# Fitting a nanobody to a carboxymuconolactone decarboxylase family protein

A surface that mixes hydrocarbon with charge poses a double problem: a binder must cover the nonpolar patches without burying polar groups unpaired. The largely helical site on this target, a carboxymuconolactone decarboxylase family protein from *Corynebacterium urogenitale*, is such a surface. All structures and binding changes described here were computed from predicted interfaces, not measured.

Target sequence: MAFMCDSLPLDEVTPGAYRALLDLLRVSRSTSRRAQLPADIRELVCVRASQLNGCNVCLDVHIPLAVRAGVAREKLAALEKRRDPPANGAVQWTEAEVAALDLAERLTLTADPRWGNKTELAQAVARAAEVFSREQIAALEWTVVTINSFNRVSILGDL

Starting nanobody: EVQLQESGGGLVQAGGSLRLSCAASGSISNYLQVGWYRQAPGKQREVVAVIILQFIIEYVDSVKGRFTISRDNAKNTVYLQMNSLKPEDTAVYYCNVRSLFRGGREEWGKGTLVTVSS

Folding the sequences together gives this model.
């Protein structure tokens, strides 16, 4: 295969597509600010999506951003095992954090039956509506879509 | 590979200002992260200021309000304006870029010394 020895550098080969992705990120972040989506929530879901997709470069960026946004280091350390915590390492998650993380996980793993189906995704959105405004939910969903896109592009650059 | 060269370091009295420049040998506009790190004697290198994906700007708390990172994409140059300098800011300052691609490959400059005297 043409790219087995080296990664395909999408920012160089297709600079216009990469610039469009950067524009999406800029709009997604302004959307979050206008919706008053808390920065700690935004970064927490970016870390979680990056864990699920195995994007170490994105984790190296978003973990420090999450800390600076106010996410407790203990929460970041516990995040991968949130649904199955060790007996002596349990962390208390707020309702907003649980709703945002559940939505992010199910939206990231949409086709994985272990994470449910479209009905369960719709229920995750409905639960998010109990703690977030409709504008905040839209901002959160765009954040998840955007980080998933960057995860894929970065992983392709690391083959 | 992009090569980075810092300039603008030197000796300054507390309360003074310095402007660091980092000239890159090629385009840095599409890098995941460009920024400044510093290392004081006997300490680990720490982030000072970064621009992530062209527009997300973050500073370490100790420099907020005093330092400003900026860039000039046409000149392939990153700047750090350092105002109200304190002796605690004494360090070697390094320019860094990190790619979203190639496993997150980083390029570093050789550093420029900033000394802030009391």
């Amino acid at each position: 295969m043409a790219f087995m020895c080296d990664s395909l550098p999408l920012d160089e080969v297709t600079p216009g597509a990469y610039r469009a992705l950067l524009d999406l990120l800029r709009v997604s972040r302004s959307t979050s600010r206008r919706a008053q989506l808390p920065a700690d929530i935004r970064e927490l879901v970016c870390v979680r999506a990056s864990q699920l997709n195995g994007c170490n470069v994105c984790l190296d960026v978003h973990i420090p951003l999450a800390v600076r946004a106010g996410v407790a280091r203990e929460k970041l350390a516990a995040l991968e095992k949130r649904r199955d915590p060790p007996a002596n390492g349990a962390v208390q998650w707020t309702e907003a954090e649980v709703a945002a993380l559940d939505l992010a996980e199910r939206l990231t793993l949409t086709a994985d039956p272990r994470w449910g189906n479209k009905t369960e995704l719709a229920q995750a959105v409905a639960r998010a509506a109990e703690v977030f405004s409709r504008e905040q939910i839209a901002a959160l969903e765009w954040t998840v879509v955007t980080i998933n896109s960057f995860n894929r592009v970065s992983i392709l650059g690391d083959l | 590979e992009v090569q980075l060269q810092e300039s603008g370091g030197g000796l300054v009295q507390a309360g003074g200002s310095l402007r660091l420049s980092c000239a890159a040998s090629g385009s840095i506009s599409n890098y995941l992260q460009v920024g400044w790190y510093r290392q004081a004697p006997g300490k680990q290198r720490e982030v000072v200021a970064v621009i992530i994906l062209q527009f997300i700007i973050e500073y370490v708390d100790s420099v907020k309000g005093r330092f400003t990172i900026s860039r000039d994409n046409a000149k392939n140059t990153v700047y750090l304006q350092m105002n109200s300098l304190k002796p605690e800011d004494t360090a070697v300052y390094y320019c860094n870029v990190r790619s979203l691609f190639r496993g997150g490959r980083e390029e570093w400059g050789k550093g420029t010394l900033v000394t802030v005297s009391s």

Residues are numbered sequentially along each chain, not by an antibody scheme. Every substitution was made in the nanobody, on the best design so far.

## S99T

S99, in CDR3, only grazed target V57. Predicted binding after S99T remained comparable. Threonine grazed the same residue, so its extra methyl group apparently added little. Serine was retained.

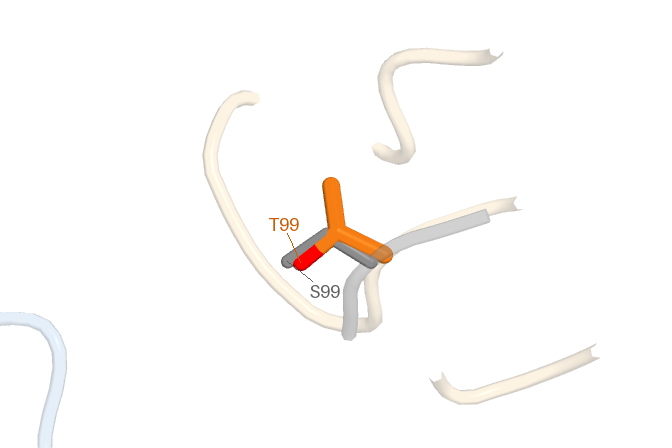
S99T is shown with the old side chain in gray and the new in orange; target residues, blue in the close-ups, are too distant to appear here. The close-ups each come from a single predicted structure, whose polar contacts are dashed; the discussion ignores those that don't recur across predictions.

## I52V, R98Y and F101L

In CDR2, I52 packed against target V61 and L65. In CDR3, R98 formed a salt bridge with target D60, and F101 lay against target D11, V153 and G157. Under these substitutions, predicted binding was far worse. No reliable pose emerged, leaving the three effects inseparable, and the variant was discarded.

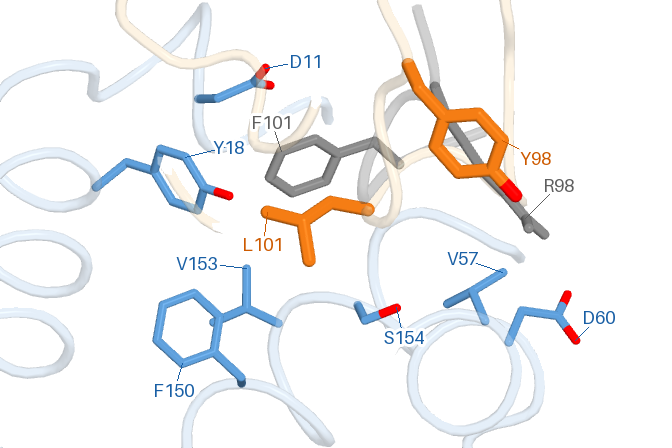
F101L and R98Y are shown with target D11, D60 and V153 among their neighbors.

## R98Y

This variant changed only the arginine paired with target D60. Where R98Y was made, predicted affinity fell steeply, and the complex could not be modelled with confidence. Tyrosine cannot balance a carboxylate's charge, so losing the salt bridge was a likely cause. This rejected substitution could by itself account for the preceding result.

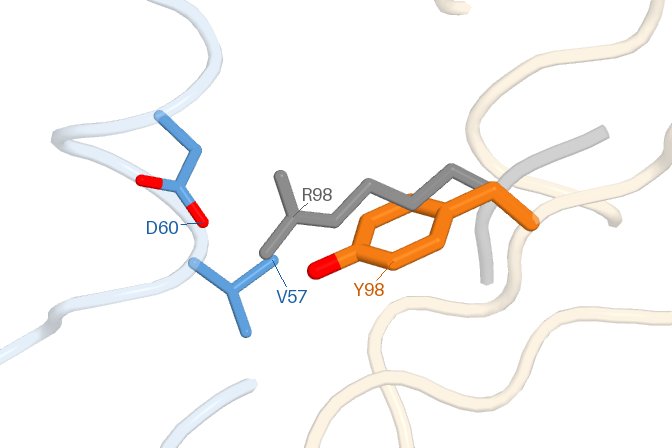
R98Y is shown beside target V57 and D60.

## N30L, I52M and G103V

N30, in CDR1, rested on target Y18, I52 touched target V61 and L65, and the backbone of G103, in CDR3, hydrogen-bonded to target D158. The mutant was predicted to bind far less avidly than the best design so far and was dropped. It had no dependable pose. Valine may have restricted a backbone that needed glycine's freedom, but no single substitution could be blamed.

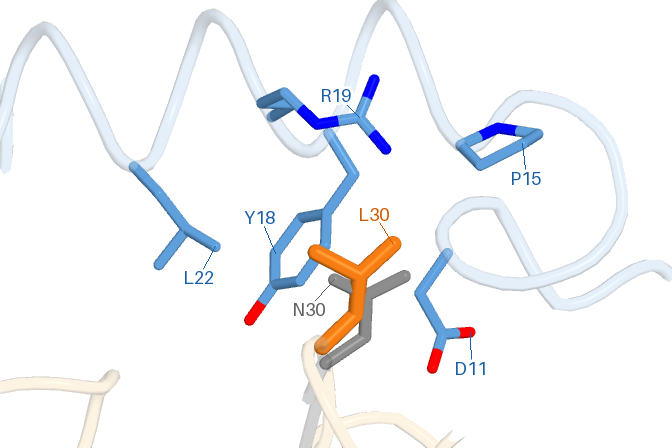
N30L is shown near target P15, Y18 and R19.

## G104E

G104, in CDR3, barely reached target V57. According to the model, G104E probably lowered affinity sharply, and no convincing pose remained. The original slight contact does not explain so large a loss. The loop may need glycine's flexibility, or glutamate may have been repelled by acidic target residues. Glycine stayed.

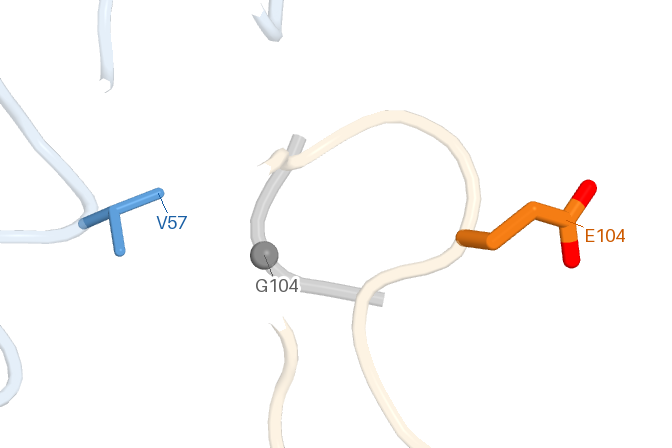
G104E is shown near target V57, with the variant laid onto the earlier design's pose.

## R98L, F101W and G104T

These CDR3 substitutions replaced the arginine bridging to target D60, the phenylalanine on target D11, V153 and G157, and the glycine near target V57. Predicted binding deteriorated, and the variant was set aside.

W101 added packing on target P9 and a hydrogen bond to target D11, but L98 and T104 made no steady contact. Nanobody N30 lost target Y18, I52 lost target V61, and L100 lost its backbone hydrogen bond to target S154. Wider loosening seemingly outweighed the local gains, although a pose survived without the salt bridge.

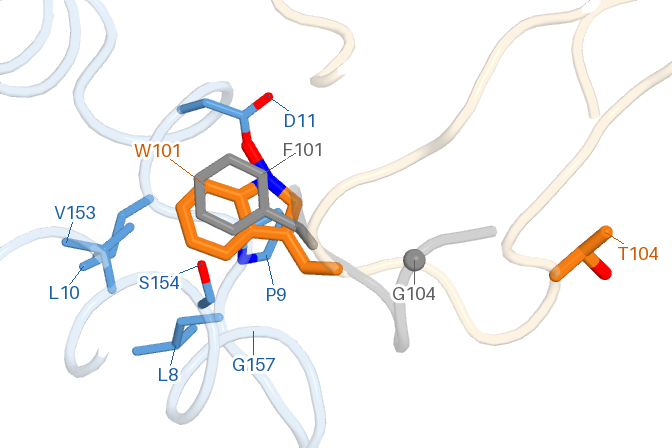
F101W and G104T are shown with target residues including P9, D11 and V153.

## F55K

F55, in CDR2, packed on target L25 and R26. Under F55K, predicted binding was far worse, with no trustworthy pose. An aromatic ring can lie against both leucine and the flat end of arginine, whereas lysine probably sacrificed that packing and brought positive charge toward target R26 and R29. Phenylalanine was kept.

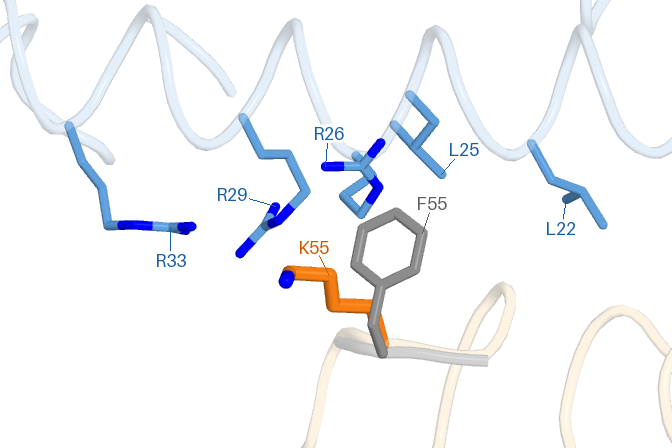
F55K is shown with target L22, L25, R26, R29 and R33.

## Q54G, S99T and F101T

Q54, in CDR2, brushed target L22, S99 brushed target V57, and F101 covered target D11, V153 and G157. With these substitutions, predicted affinity climbed, and all three were carried forward.

T101 preserved the phenylalanine's contacts, reached target P9 and hydrogen-bonded to target D11. G54 barely touched target R26, and T99 still grazed target V57. Nanobody L100 gained packing on target V153, while R102 formed a salt bridge with target E12. A small hydroxyl-bearing residue plausibly suited this acidic edge, but its contribution was not isolated. S99T alone had made little difference.

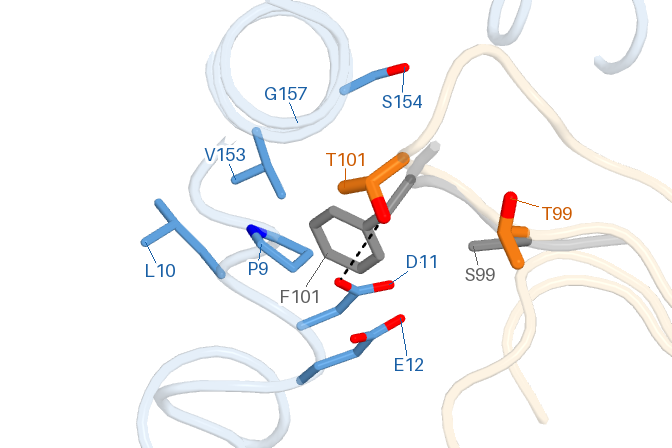
F101T and S99T are shown with target residues including P9, D11, E12 and V153.

## S29E and E106Q

Neither S29 in CDR1 nor E106 in CDR3 had a steady target contact. The double mutant was expected to bind more avidly and became the best design so far. E29 just reached target R19, while Q106 remained uninvolved. Such sparse contacts explain little, though a better distribution of charge may have helped.

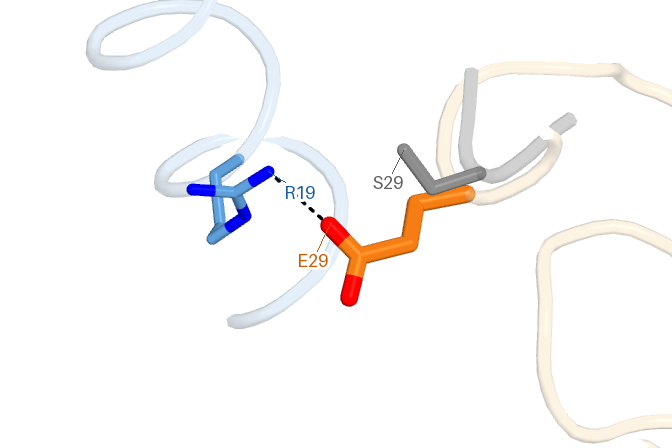
S29E is shown beside target R19.

## N30Y, Y59E and R102V

By now N30 packed on target Y18 and hydrogen-bonded to the backbone of target D11. The backbone of Y59, just past CDR2, bonded to target R68, and R102 paired with target E12. In the model, these substitutions probably lowered affinity greatly, and none was kept.

Y30 packed on target P15, Y18 and R19 and hydrogen-bonded to R19, but lost the bond to D11. E59 barely touched target R68. V102 retained a backbone bond to target G157 without the salt bridge. The new packing apparently could not repay the lost polar interactions.

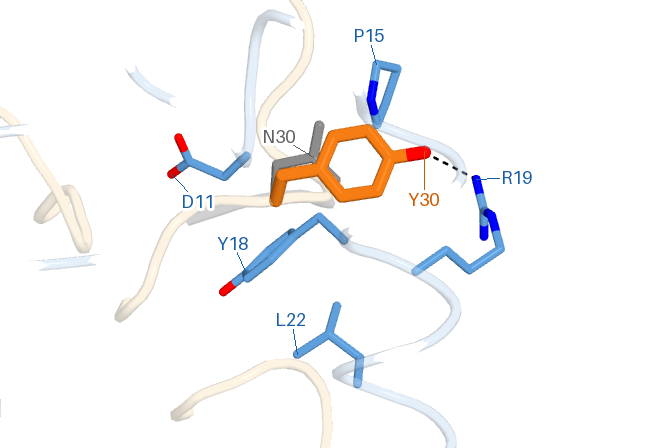
N30Y is shown with target D11, P15, Y18, R19 and L22.

## L53I, T101Y and R105L

L53, in CDR2, sat against target L22, L25 and F150. T101 touched target P9, V153 and G157 and bonded to D11, while R105, in CDR3, had no steady partner. Predicted binding deteriorated after these substitutions, which were rejected.

I53 reached only target L22, suggesting that branching nearer the backbone filled the space poorly. Y101 lost target V153 and hydrogen-bonded to E12 instead of D11, and L105 found no partner. Nanobody N30 and F55 also lost packing, so the cost may have been shared.

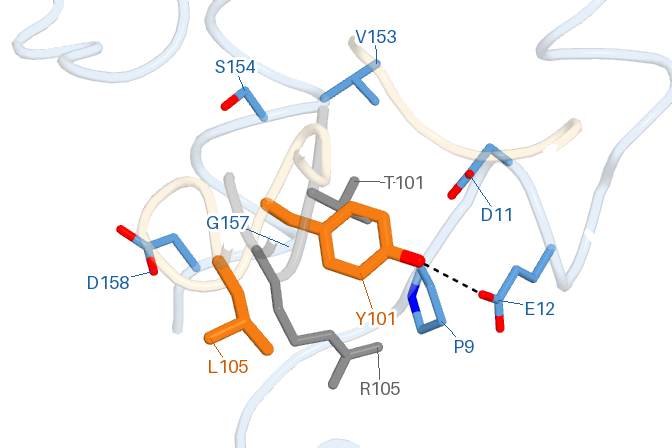
T101Y and R105L are shown with target residues including D11, E12 and V153.

## L53Y

Here the leucine against target L22, L25 and F150 was changed alone. Under L53Y, predicted binding was better, and tyrosine was carried forward.

Y53 kept those contacts and both packed on and hydrogen-bonded to target H62. Nanobody I52 regained target V61, although L100 lost target F150. Tyrosine probably suited a hydrophobic pocket containing a polar partner, offering a ring for the walls and a hydroxyl for the histidine.

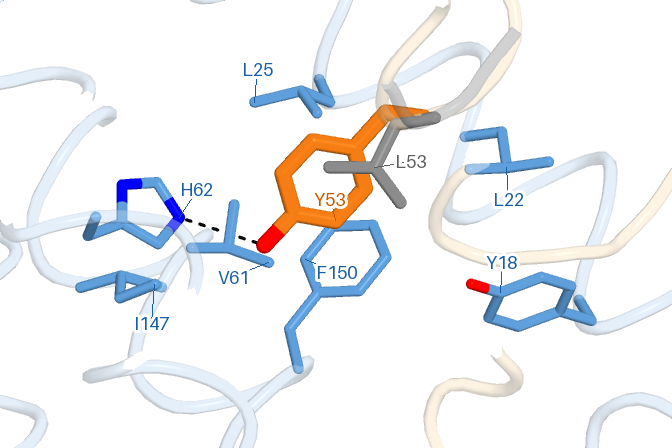
L53Y is shown with target residues including L22, L25, H62 and F150.

## Y53L, I56K and R98T

Y53 occupied the pocket at target H62, I56 in CDR2 packed on target R29, and R98 paired with target D60. Where these substitutions were made, predicted affinity plunged, and the variant was abandoned without a credible pose. Leucine at 53 had supported a pose before, so suspicion fell mainly on placing lysine beside an arginine and removing the salt bridge.

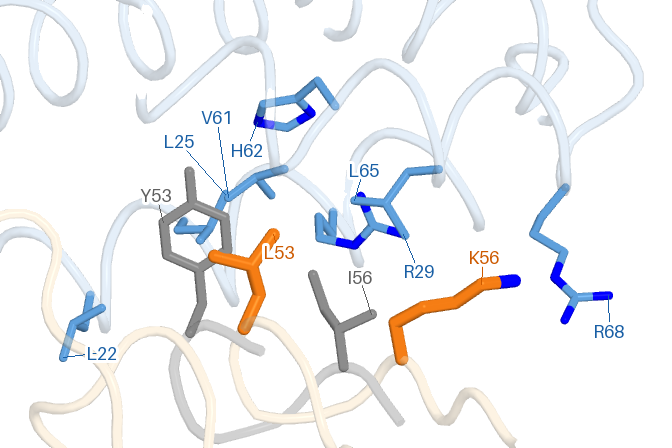
Y53L and I56K are shown with target residues including L25, R29 and H62.

## L100F and R102D

In CDR3, L100 packed on target Y18, V153 and S154, with a backbone hydrogen bond to S154. R102 bridged to target E12. The mutant was predicted to bind less avidly and was not kept.

F100 additionally reached target C58 and F150 but lost the hydrogen bond, and nanobody I52 lost target V61. D102 kept the backbone bond to target G157 but no longer paired with E12. Extra bulk, charge reversal or both could have been responsible.

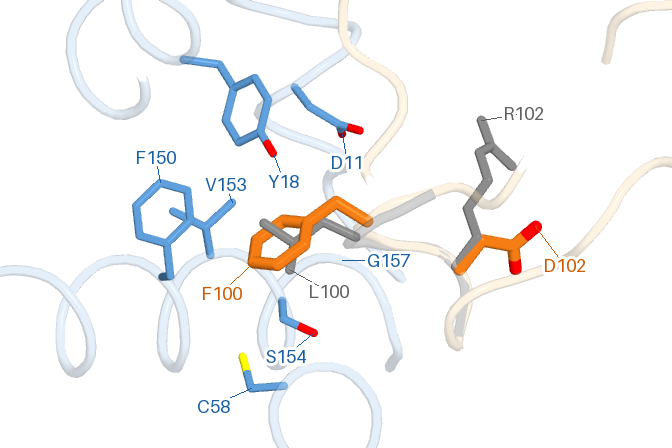
L100F and R102D are shown with target residues including Y18, F150, S154 and G157.

## I52M and Y53W

I52 packed on target V61 and L65, and Y53 hydrogen-bonded to target H62. By the model's estimate, this pair probably lowered affinity, so both original residues stayed. M52 touched only target L65. W53 kept the pocket contacts and added target V61 but made no hydrogen bond to H62, suggesting that a larger ring did not replace a well-placed hydroxyl.

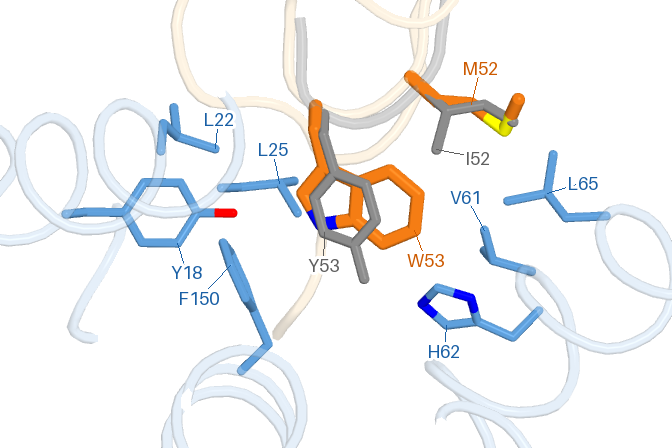
Y53W and I52M are shown with target residues including V61, H62 and L65.

## L100I

L100 lay against target Y18, V153 and S154. Predicted binding after L100I remained comparable. Isoleucine kept Y18 and the backbone bond to S154, trading V153 for target D11 and F150, while nanobody E29 packed on target R19. The changes appeared to balance, and leucine was retained.

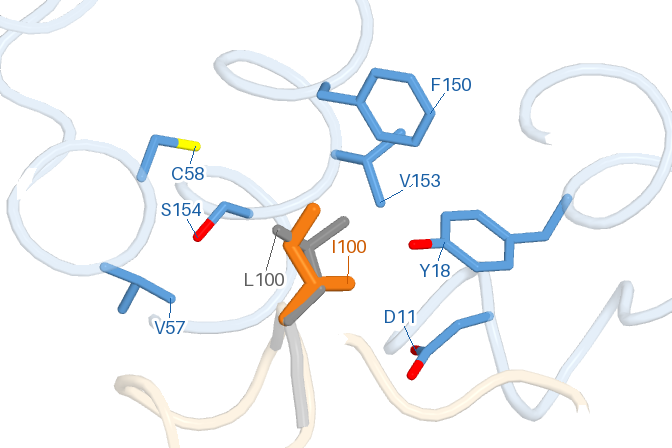
L100I is shown with target residues including Y18, F150, V153 and S154.

## The resulting design

The best design overall carried S29E, L53Y, Q54G, S99T, F101T and E106Q. It had a confidently modelled interface and was predicted to bind far better than the starting nanobody.

Final sequence: EVQLQESGGGLVQAGGSLRLSCAASGSIENYLQVGWYRQAPGKQREVVAVIIYGFIIEYVDSVKGRFTISRDNAKNTVYLQMNSLKPEDTAVYYCNVRTLTRGGRQEWGKGTLVTVSS

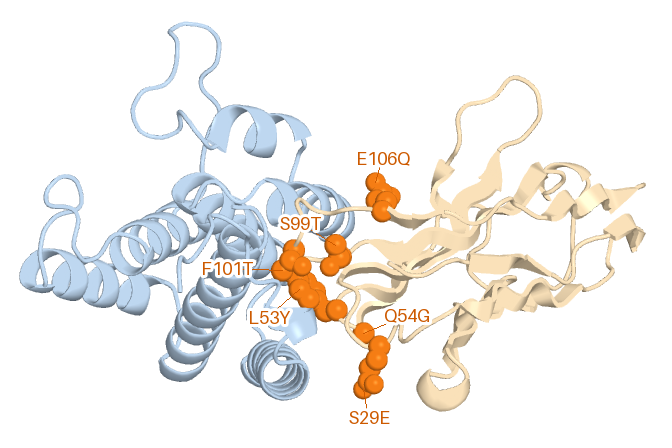
The final complex is shown with the target in pale blue, the nanobody in pale orange and the substituted side chains as orange spheres.

## What the target asks of a binder

In CDR2, the predictions favor tyrosine at 53, filling the pocket of target L22, L25 and F150 while bonding to H62. They also favor phenylalanine at 55, against target L25, R26 and R29. These single-substitution results are firmer than the support for nanobody I52 on target V61 and L65, or I56 on target R29.

In CDR3, the predictions favor arginine at 98 for target D60, leucine or isoleucine at 100, and glycine at 104. Combined substitutions tentatively support threonine at 101 for target D11, arginine at 102 for target E12, and glycine at 103, along with asparagine at 30 in CDR1.

The predictions argue against lysine facing the target's arginine-rich helix, removing the partners of its acidic residues, and adding bulk at the expense of hydrogen bonds. A larger side chain was favored when it both preserved the existing packing and supplied a matching polar group.